Client: The target is a bacterial response regulatory domain-containing protein: MIRERARETVLRKVLIADPKMALPDELSTFFQKRDITIIGVANMKETLLTLQKDAVDVMILGSSMLGEDCSLIPIVKGIQHSIPIIVCADVNSPELERCARQKGIFFYHIKSFGNQDLEMAIEGALQKSSRQ

The starting design is a 70-residue minibinder: MSELEKRIELLKGYLRQYEGRMARVEAKMEKNKGKGDPEYQKFLIKKYDYLKAMYDINLKDLQEAERELQ

Backbone model:
Amino acid sequence: MIRERARETVLRKVLIADPKMALPDELSTFFQKRDITIIGVANMKETLLTLQKDAVDVMILGSSMLGEDCSLIPIVKGIQHSIPIIVCADVNSPELERCARQKGIFFYHIKSFGNQDLEMAIEGALQKSSRQ
Amino acid sequence: MSELEKRIELLKGYLRQYEGRMARVEAKMEKNKGKGDPEYQKFLIKKYDYLKAMYDINLKDLQEAERELQ
């Protein structure tokens, strides 16, 4: 009878907000091995609707979606207060990286640096978000 | 507790992240040094230089925030 116990464990969810949607393919194996659910959105409207209807454990955000003065970050935190946000940028921009960090992101990833740092950041963010 | 104290803890966290990232790049530079692809070595040096620059920026911001707390 012990095997019949309810499995109320909620699968970990990662929201990927990236207009190019390039990250999901490279990360799909990483997420599959860990039973992590991926939700992909390509624009601001879908991002906000998803955050309002789903509990998301980590958000990965393409830097092109940050907006003026990185304003998307505080908007997202207004919907899900403690959500770890990882920003992924195509190019090195010390000013953009500092801007995002001042808004309190978990990690700033530069895509040309390879995926090792990103994968480690995702695991760290999931551990920080492990609230049940 | 205070916004300034929260910012100080956030900056300390970022510095720890940059330290770890720089340490991993240093290990790769040593492994690749003189034996590996010279273009990869150039890439690793550029990555390290960027990380160090961002570390220094965050360290300056931390020192300013700590001074304000005094």

Where do they meet?

Consultant: Two binder helices lie against a target surface running from N92 to M120. It offers nonpolar side chains such as P94, F107, I110 and F113, the charges of E97, R98, R101 and D117, and exposed backbone around I105 and F106. Nothing here is measured in a lab: both the structures and the effects of substitutions are computed.

Client: What does Y50K/D61Y do to the starting design?

Consultant: It is predicted to impair binding severely. In helix 2, Y50 originally nestles against target N92, P94, E97, I110 and F113 and hydrogen-bonds to E97, while D61 forms a salt bridge with target R98. The variant has no reliable placement on the target, and either substitution could be responsible.

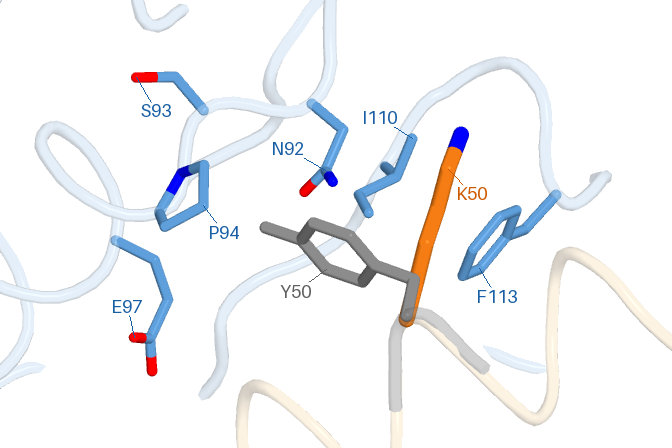
Y50K, with the old side chain gray, the new one orange, and target residues including E97, I110 and F113 blue. Throughout, dashed lines are the polar contacts of just the one model drawn; a bond that most other predictions lack is treated as absent in the text.

Client: And Y14E, in helix 1?

Consultant: The modelled interface deteriorates sharply. Y14 rests on target R101 and hydrogen-bonds to the backbone of R101 and I105. Glutamate still touches R101 but makes neither bond, suggesting that a complementary charge cannot replace tyrosine's reach and donor hydroxyl.

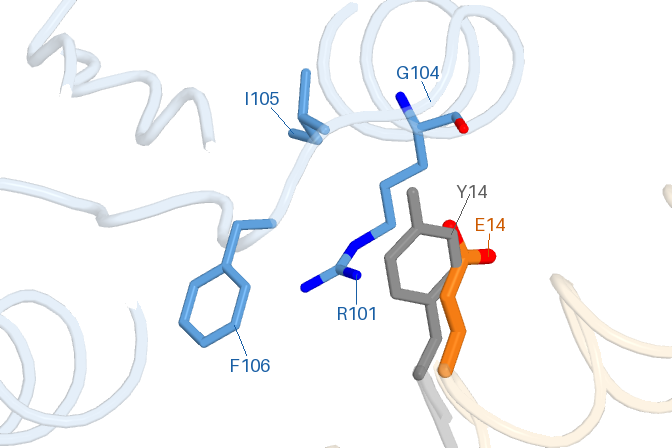
Y14E beside target R101, G104, I105 and F106.

Client: What about K47M/N58H, both in helix 2?

Consultant: That pair is expected to reduce affinity. M47 keeps the lysine's contact with target F113 but loses its salt bridge to D117. H58 presses on target R101, which asparagine only grazed, and binder R21 gains a hydrogen bond to the target's Y108 backbone. The added contacts evidently don't compensate.

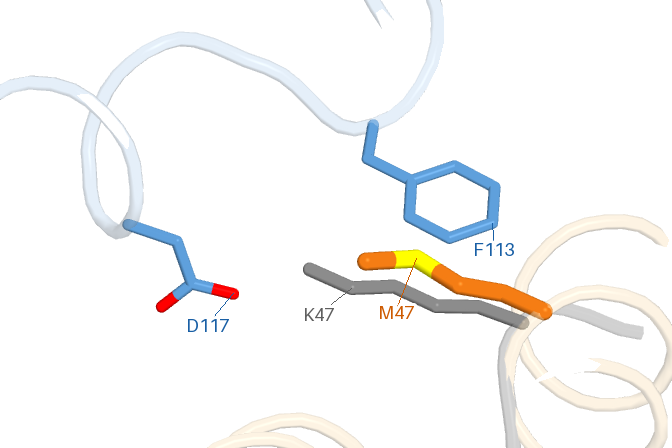
K47M beside target F113 and D117.

Client: And K47M alone?

Consultant: Predicted binding is essentially unchanged. The same salt bridge goes, the F113 contact stays, and the new bond from R21 appears again. The lysine's charge therefore seems dispensable, which points to N58H as the liability in the pair.

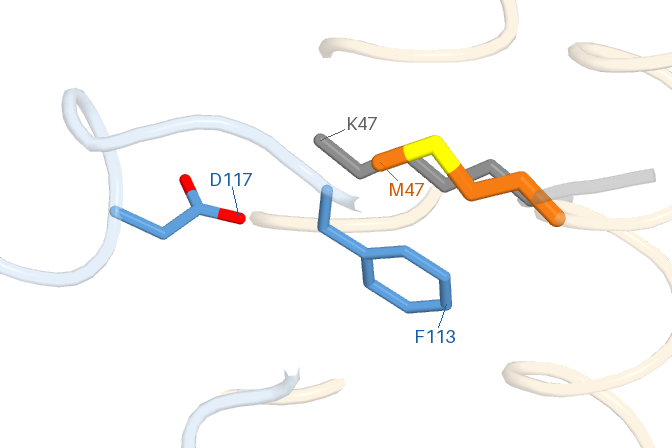
K47M alone, with target F113 and D117.

Client: How does F43Y fare?

Consultant: The modelled interface is about as good as before. F43, in helix 2, only brushes target S112 and F113, whereas tyrosine hydrogen-bonds to the backbone of both. Burying a polar group costs bonds to water, which may cancel the gain.

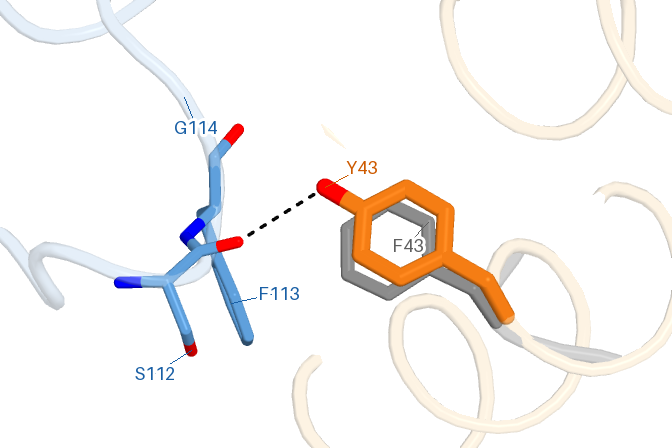
F43Y near target S112, F113 and G114.

Client: What happens with K46G?

Consultant: Affinity is expected to stay much the same. Neither residue makes lasting contact with the target from this spot in helix 2. Glycine can destabilize helices, but no penalty is apparent here.

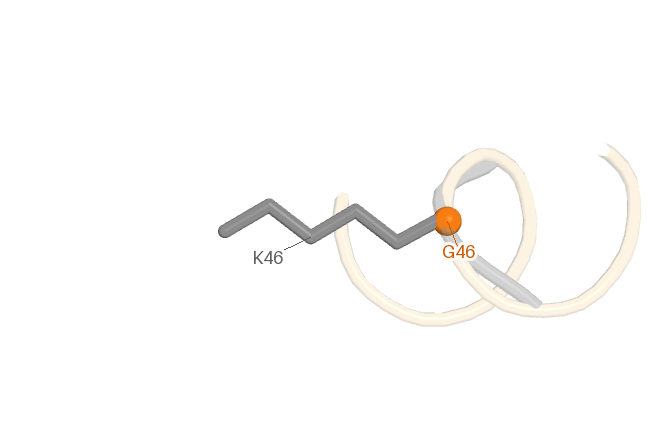
K46G, with no target residue close enough to show.

Client: And K60R/L69A?

Consultant: No real change in binding is predicted. Both helix 2 positions stay clear of the target before and after. The starting design remains the current lead.

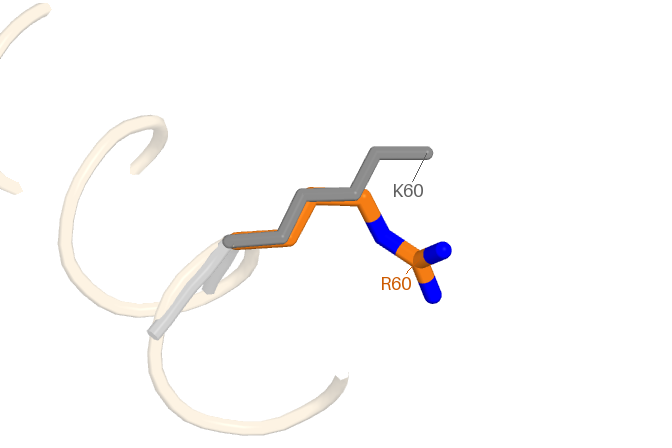
K60R, with no target residue near enough to draw.

Client: Suppose Y14E is combined with K47M?

Consultant: The expected affinity falls steeply, and no dependable binding pose emerges. Given the two single variants, losing Y14's hydrogen bonds to the target backbone is the likely main cause.

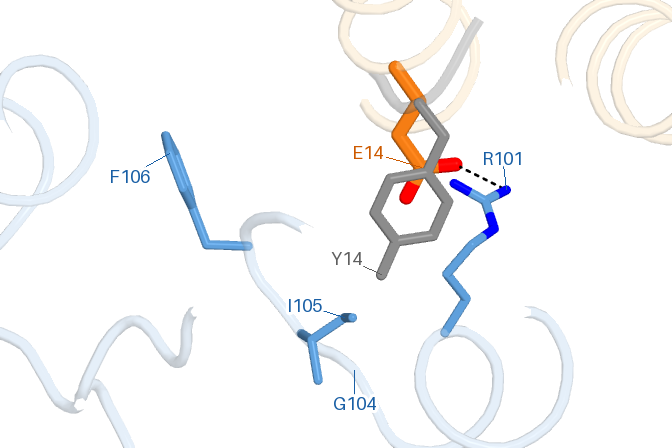
Y14E from the paired variant, near target R101 and I105.

Client: What about L51M, in helix 2?

Consultant: It is predicted to impair binding. Leucine and methionine both lean on target F113, so the contacts don't explain the difference. Perhaps leucine's less flexible, branched shape fits the ring better.

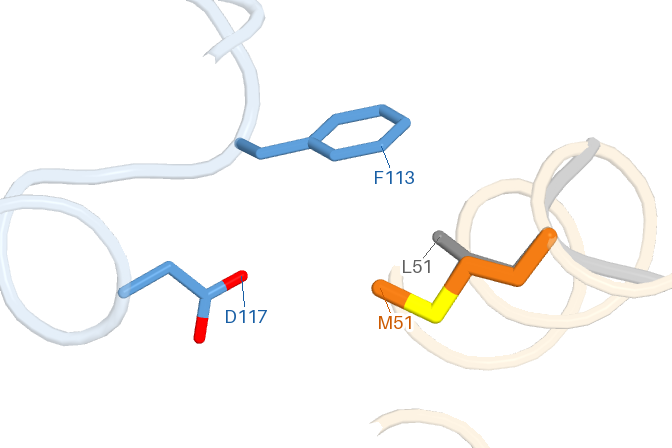
L51M beside target F113 and D117.

Client: And Y18K, in helix 1?

Consultant: The modelled interface deteriorates badly. Y18 hydrogen-bonds to target E97 and R101 and lies against R101. Lysine makes a salt bridge with E97 but gives up R101, and binder Y50 stops packing against E97. Tyrosine probably suits this spot because it can engage both opposite charges.

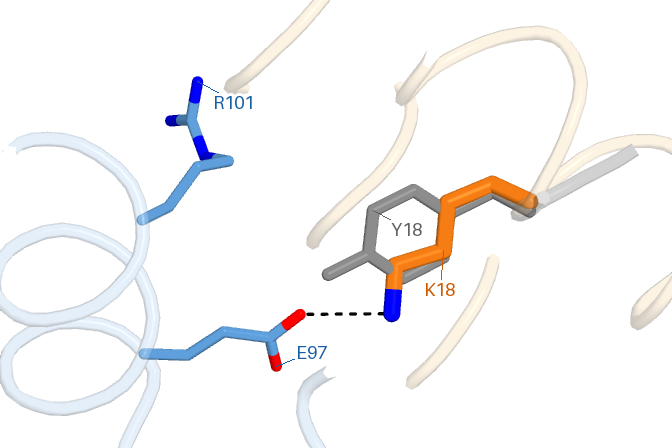
Y18K with target E97 and R101.

Client: How about R21M?

Consultant: This is expected to enhance affinity. R21, in helix 1, lies on target F107 and forms a salt bridge with D117. Methionine packs against both, though binder Y50 loses its packing on E97. A flexible nonpolar chain may suit the neighbourhood of F107 better than a charge that must shed water. This variant becomes the current lead.

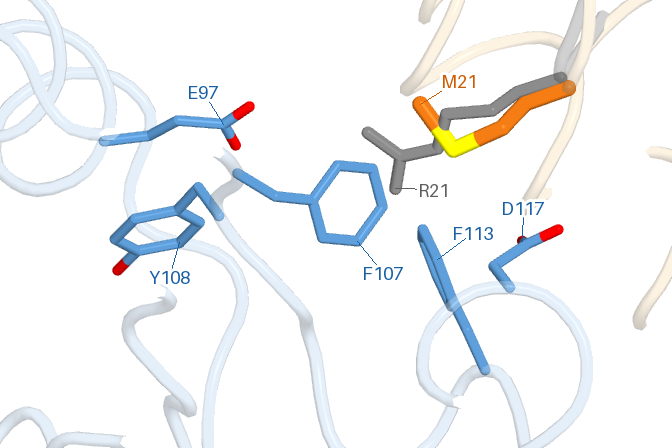
R21M among target residues including F107, F113 and D117.

Client: With M21 in place, what does L10F do?

Consultant: It leaves predicted binding about level. L10, in helix 1, skims target R101, G104 and I105. Phenylalanine settles against G104, but that peripheral contact appears to add little.

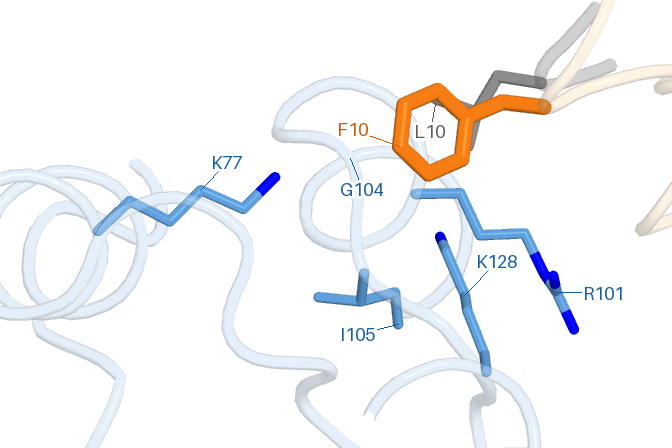
L10F near target R101, G104 and I105.

Client: And E3P?

Consultant: The modelled interface holds steady. Neither residue engages the target, and proline is often tolerated in a helix's first turn.

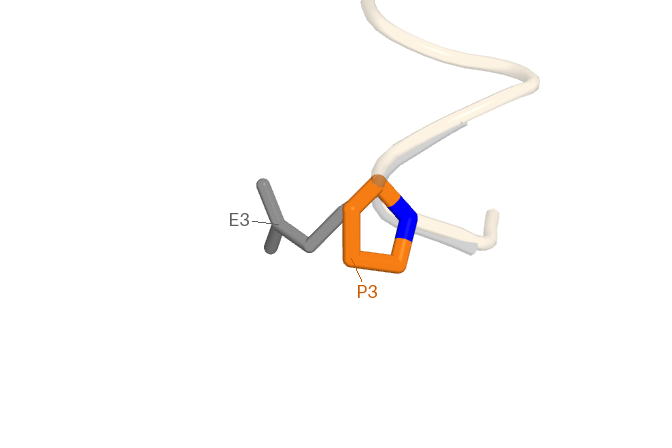
E3P, with no target residue close enough to appear.

Client: What about M21N/R24V, both in helix 1?

Consultant: Together they are expected to reduce affinity greatly. Asparagine hardly reaches target F107, where methionine touched both F107 and D117. Valine loses R24's salt bridge to D117 and its contact with target M120. Binder R7 also comes near the like-charged target R98, although Y50 regains its packing on E97. Both new side chains seem too short, but their effects can't be separated.

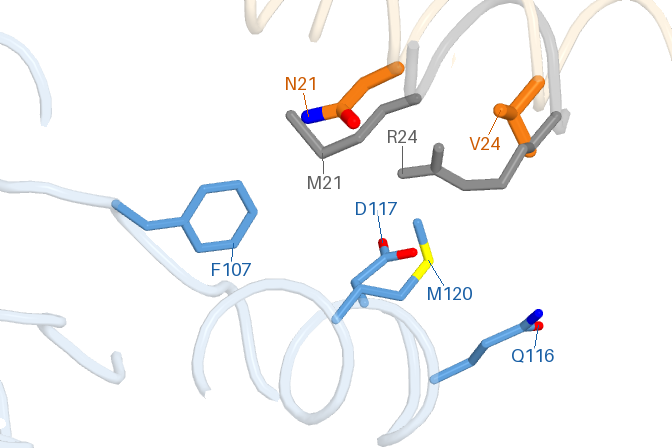
M21N/R24V facing target F107, Q116, D117 and M120.

Client: And Y50F?

Consultant: Binding is predicted to be impaired. The ring still sits against target N92, I110 and F113, but the hydrogen bond to E97 and the contact with P94 disappear. Only the hydroxyl is removed, so it apparently helps anchor this residue.

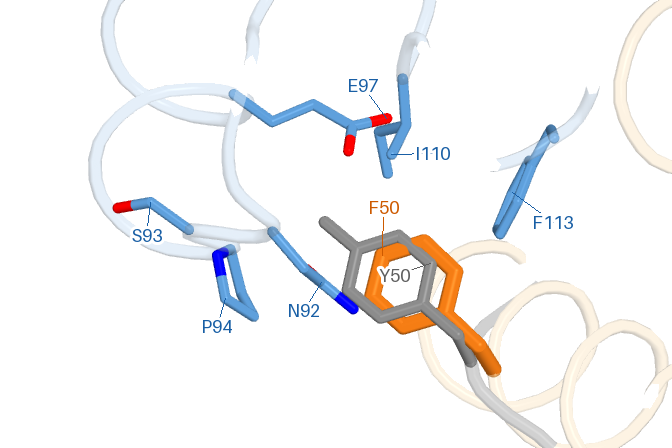
Y50F among target N92, P94, E97, I110 and F113.

Client: What if it is Y50F/L51G?

Consultant: The modelled interface deteriorates much further than with Y50F alone. F50 has the same reduced contacts, and glycine gives up L51's light touch on target F113. In helix 1, Y14 and Q17 each lose a hydrogen bond to target R101, and M21 leaves F107. Such distant losses suggest that leucine helps hold the binder's helices in position.

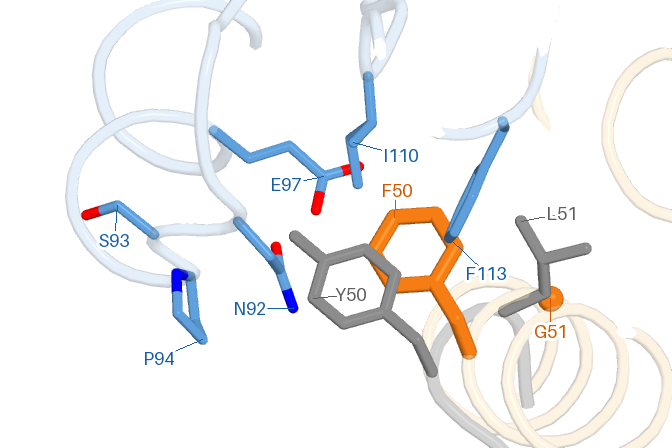
Y50F/L51G with target residues including E97, I110 and F113.

Client: How does F43H/K47M do?

Consultant: It is predicted to improve binding. Position 43 moves from packing on target F113 to packing on S112 and hydrogen-bonding to its backbone. M47 keeps the F113 contact without the D117 salt bridge, and binder Y50 gains packing on target S93 and E97. K47M alone was neutral in the starting design, but neither substitution is isolated alongside M21, so the credit belongs to the pair. This is now the current lead.

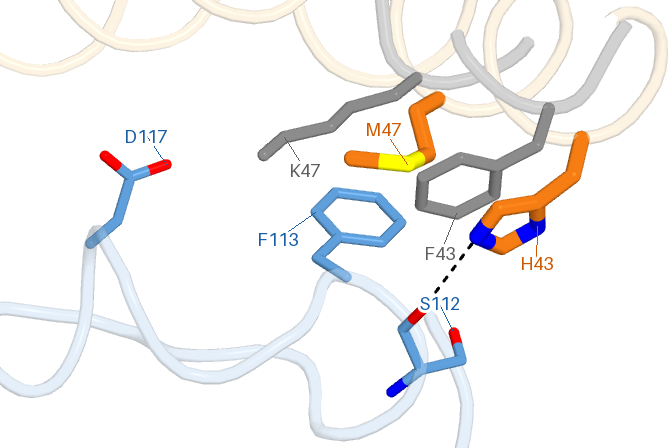
F43H/K47M beside target S112, F113 and D117.

Client: And K28V/L51V on top of that?

Consultant: A large drop in affinity is expected. In helix 1, V28 cannot make the lysine's hydrogen bond to target Q116. V51 still touches target F113, but binder M21 trades its contact with D117 for F113, and H43 no longer packs on S112. Valine is short and a poor helix former, so either substitution could unsettle the fit.

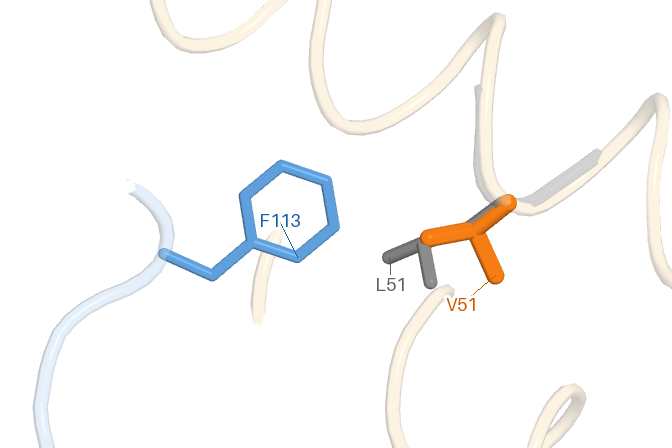
L51V beside target F113.

Client: Which design comes out best overall?

Consultant: The one carrying R21M/F43H/K47M. Its modelled interface is confidently placed and far better than the starting one.

Its sequence is: MSELEKRIELLKGYLRQYEGMMARVEAKMEKNKGKGDPEYQKHLIKMYDYLKAMYDINLKDLQEAERELQ

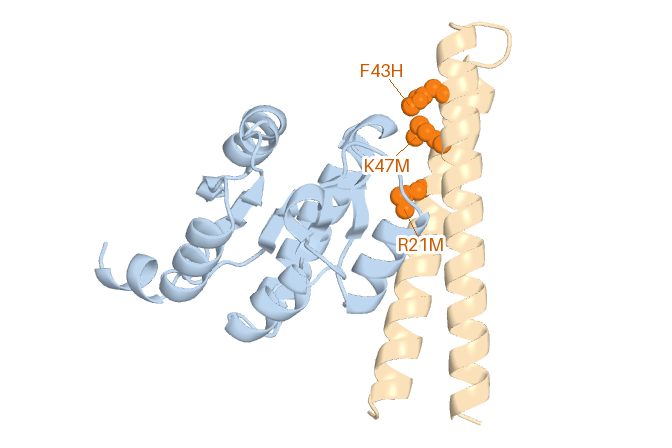
The final complex, with the target pale blue, the binder pale orange, and side chains that differ from the start as orange spheres.

Client: So what does this target want from a binder?

Consultant: The predictions favor three tyrosines: binder Y14 reaching the target backbone at R101 and I105, Y18 bridging E97 and R101, and Y50 covering the patch around I110 and F113 while bonding to E97. They prefer methionine at 21 against target F107, leucine at 51 beside F113, and the H43/M47 pair by S112 and F113.

Around these, the best model keeps binder Q17 bonded to target R101 and the F106 backbone, and M54 against P94 and E97. It also pairs binder R24, K28 and D61 with target D117, Q116 and R98 respectively, though their individual worth is untested.

The predictions argue against replacing the tyrosines with charged residues, removing Y50's hydroxyl, shortening the side chains that reach the target, and probably histidine at 58. Binder positions 3, 10, 46, 60 and 69 look tolerant of the changes tried. An extra contact or salt bridge is no guarantee of better predicted binding.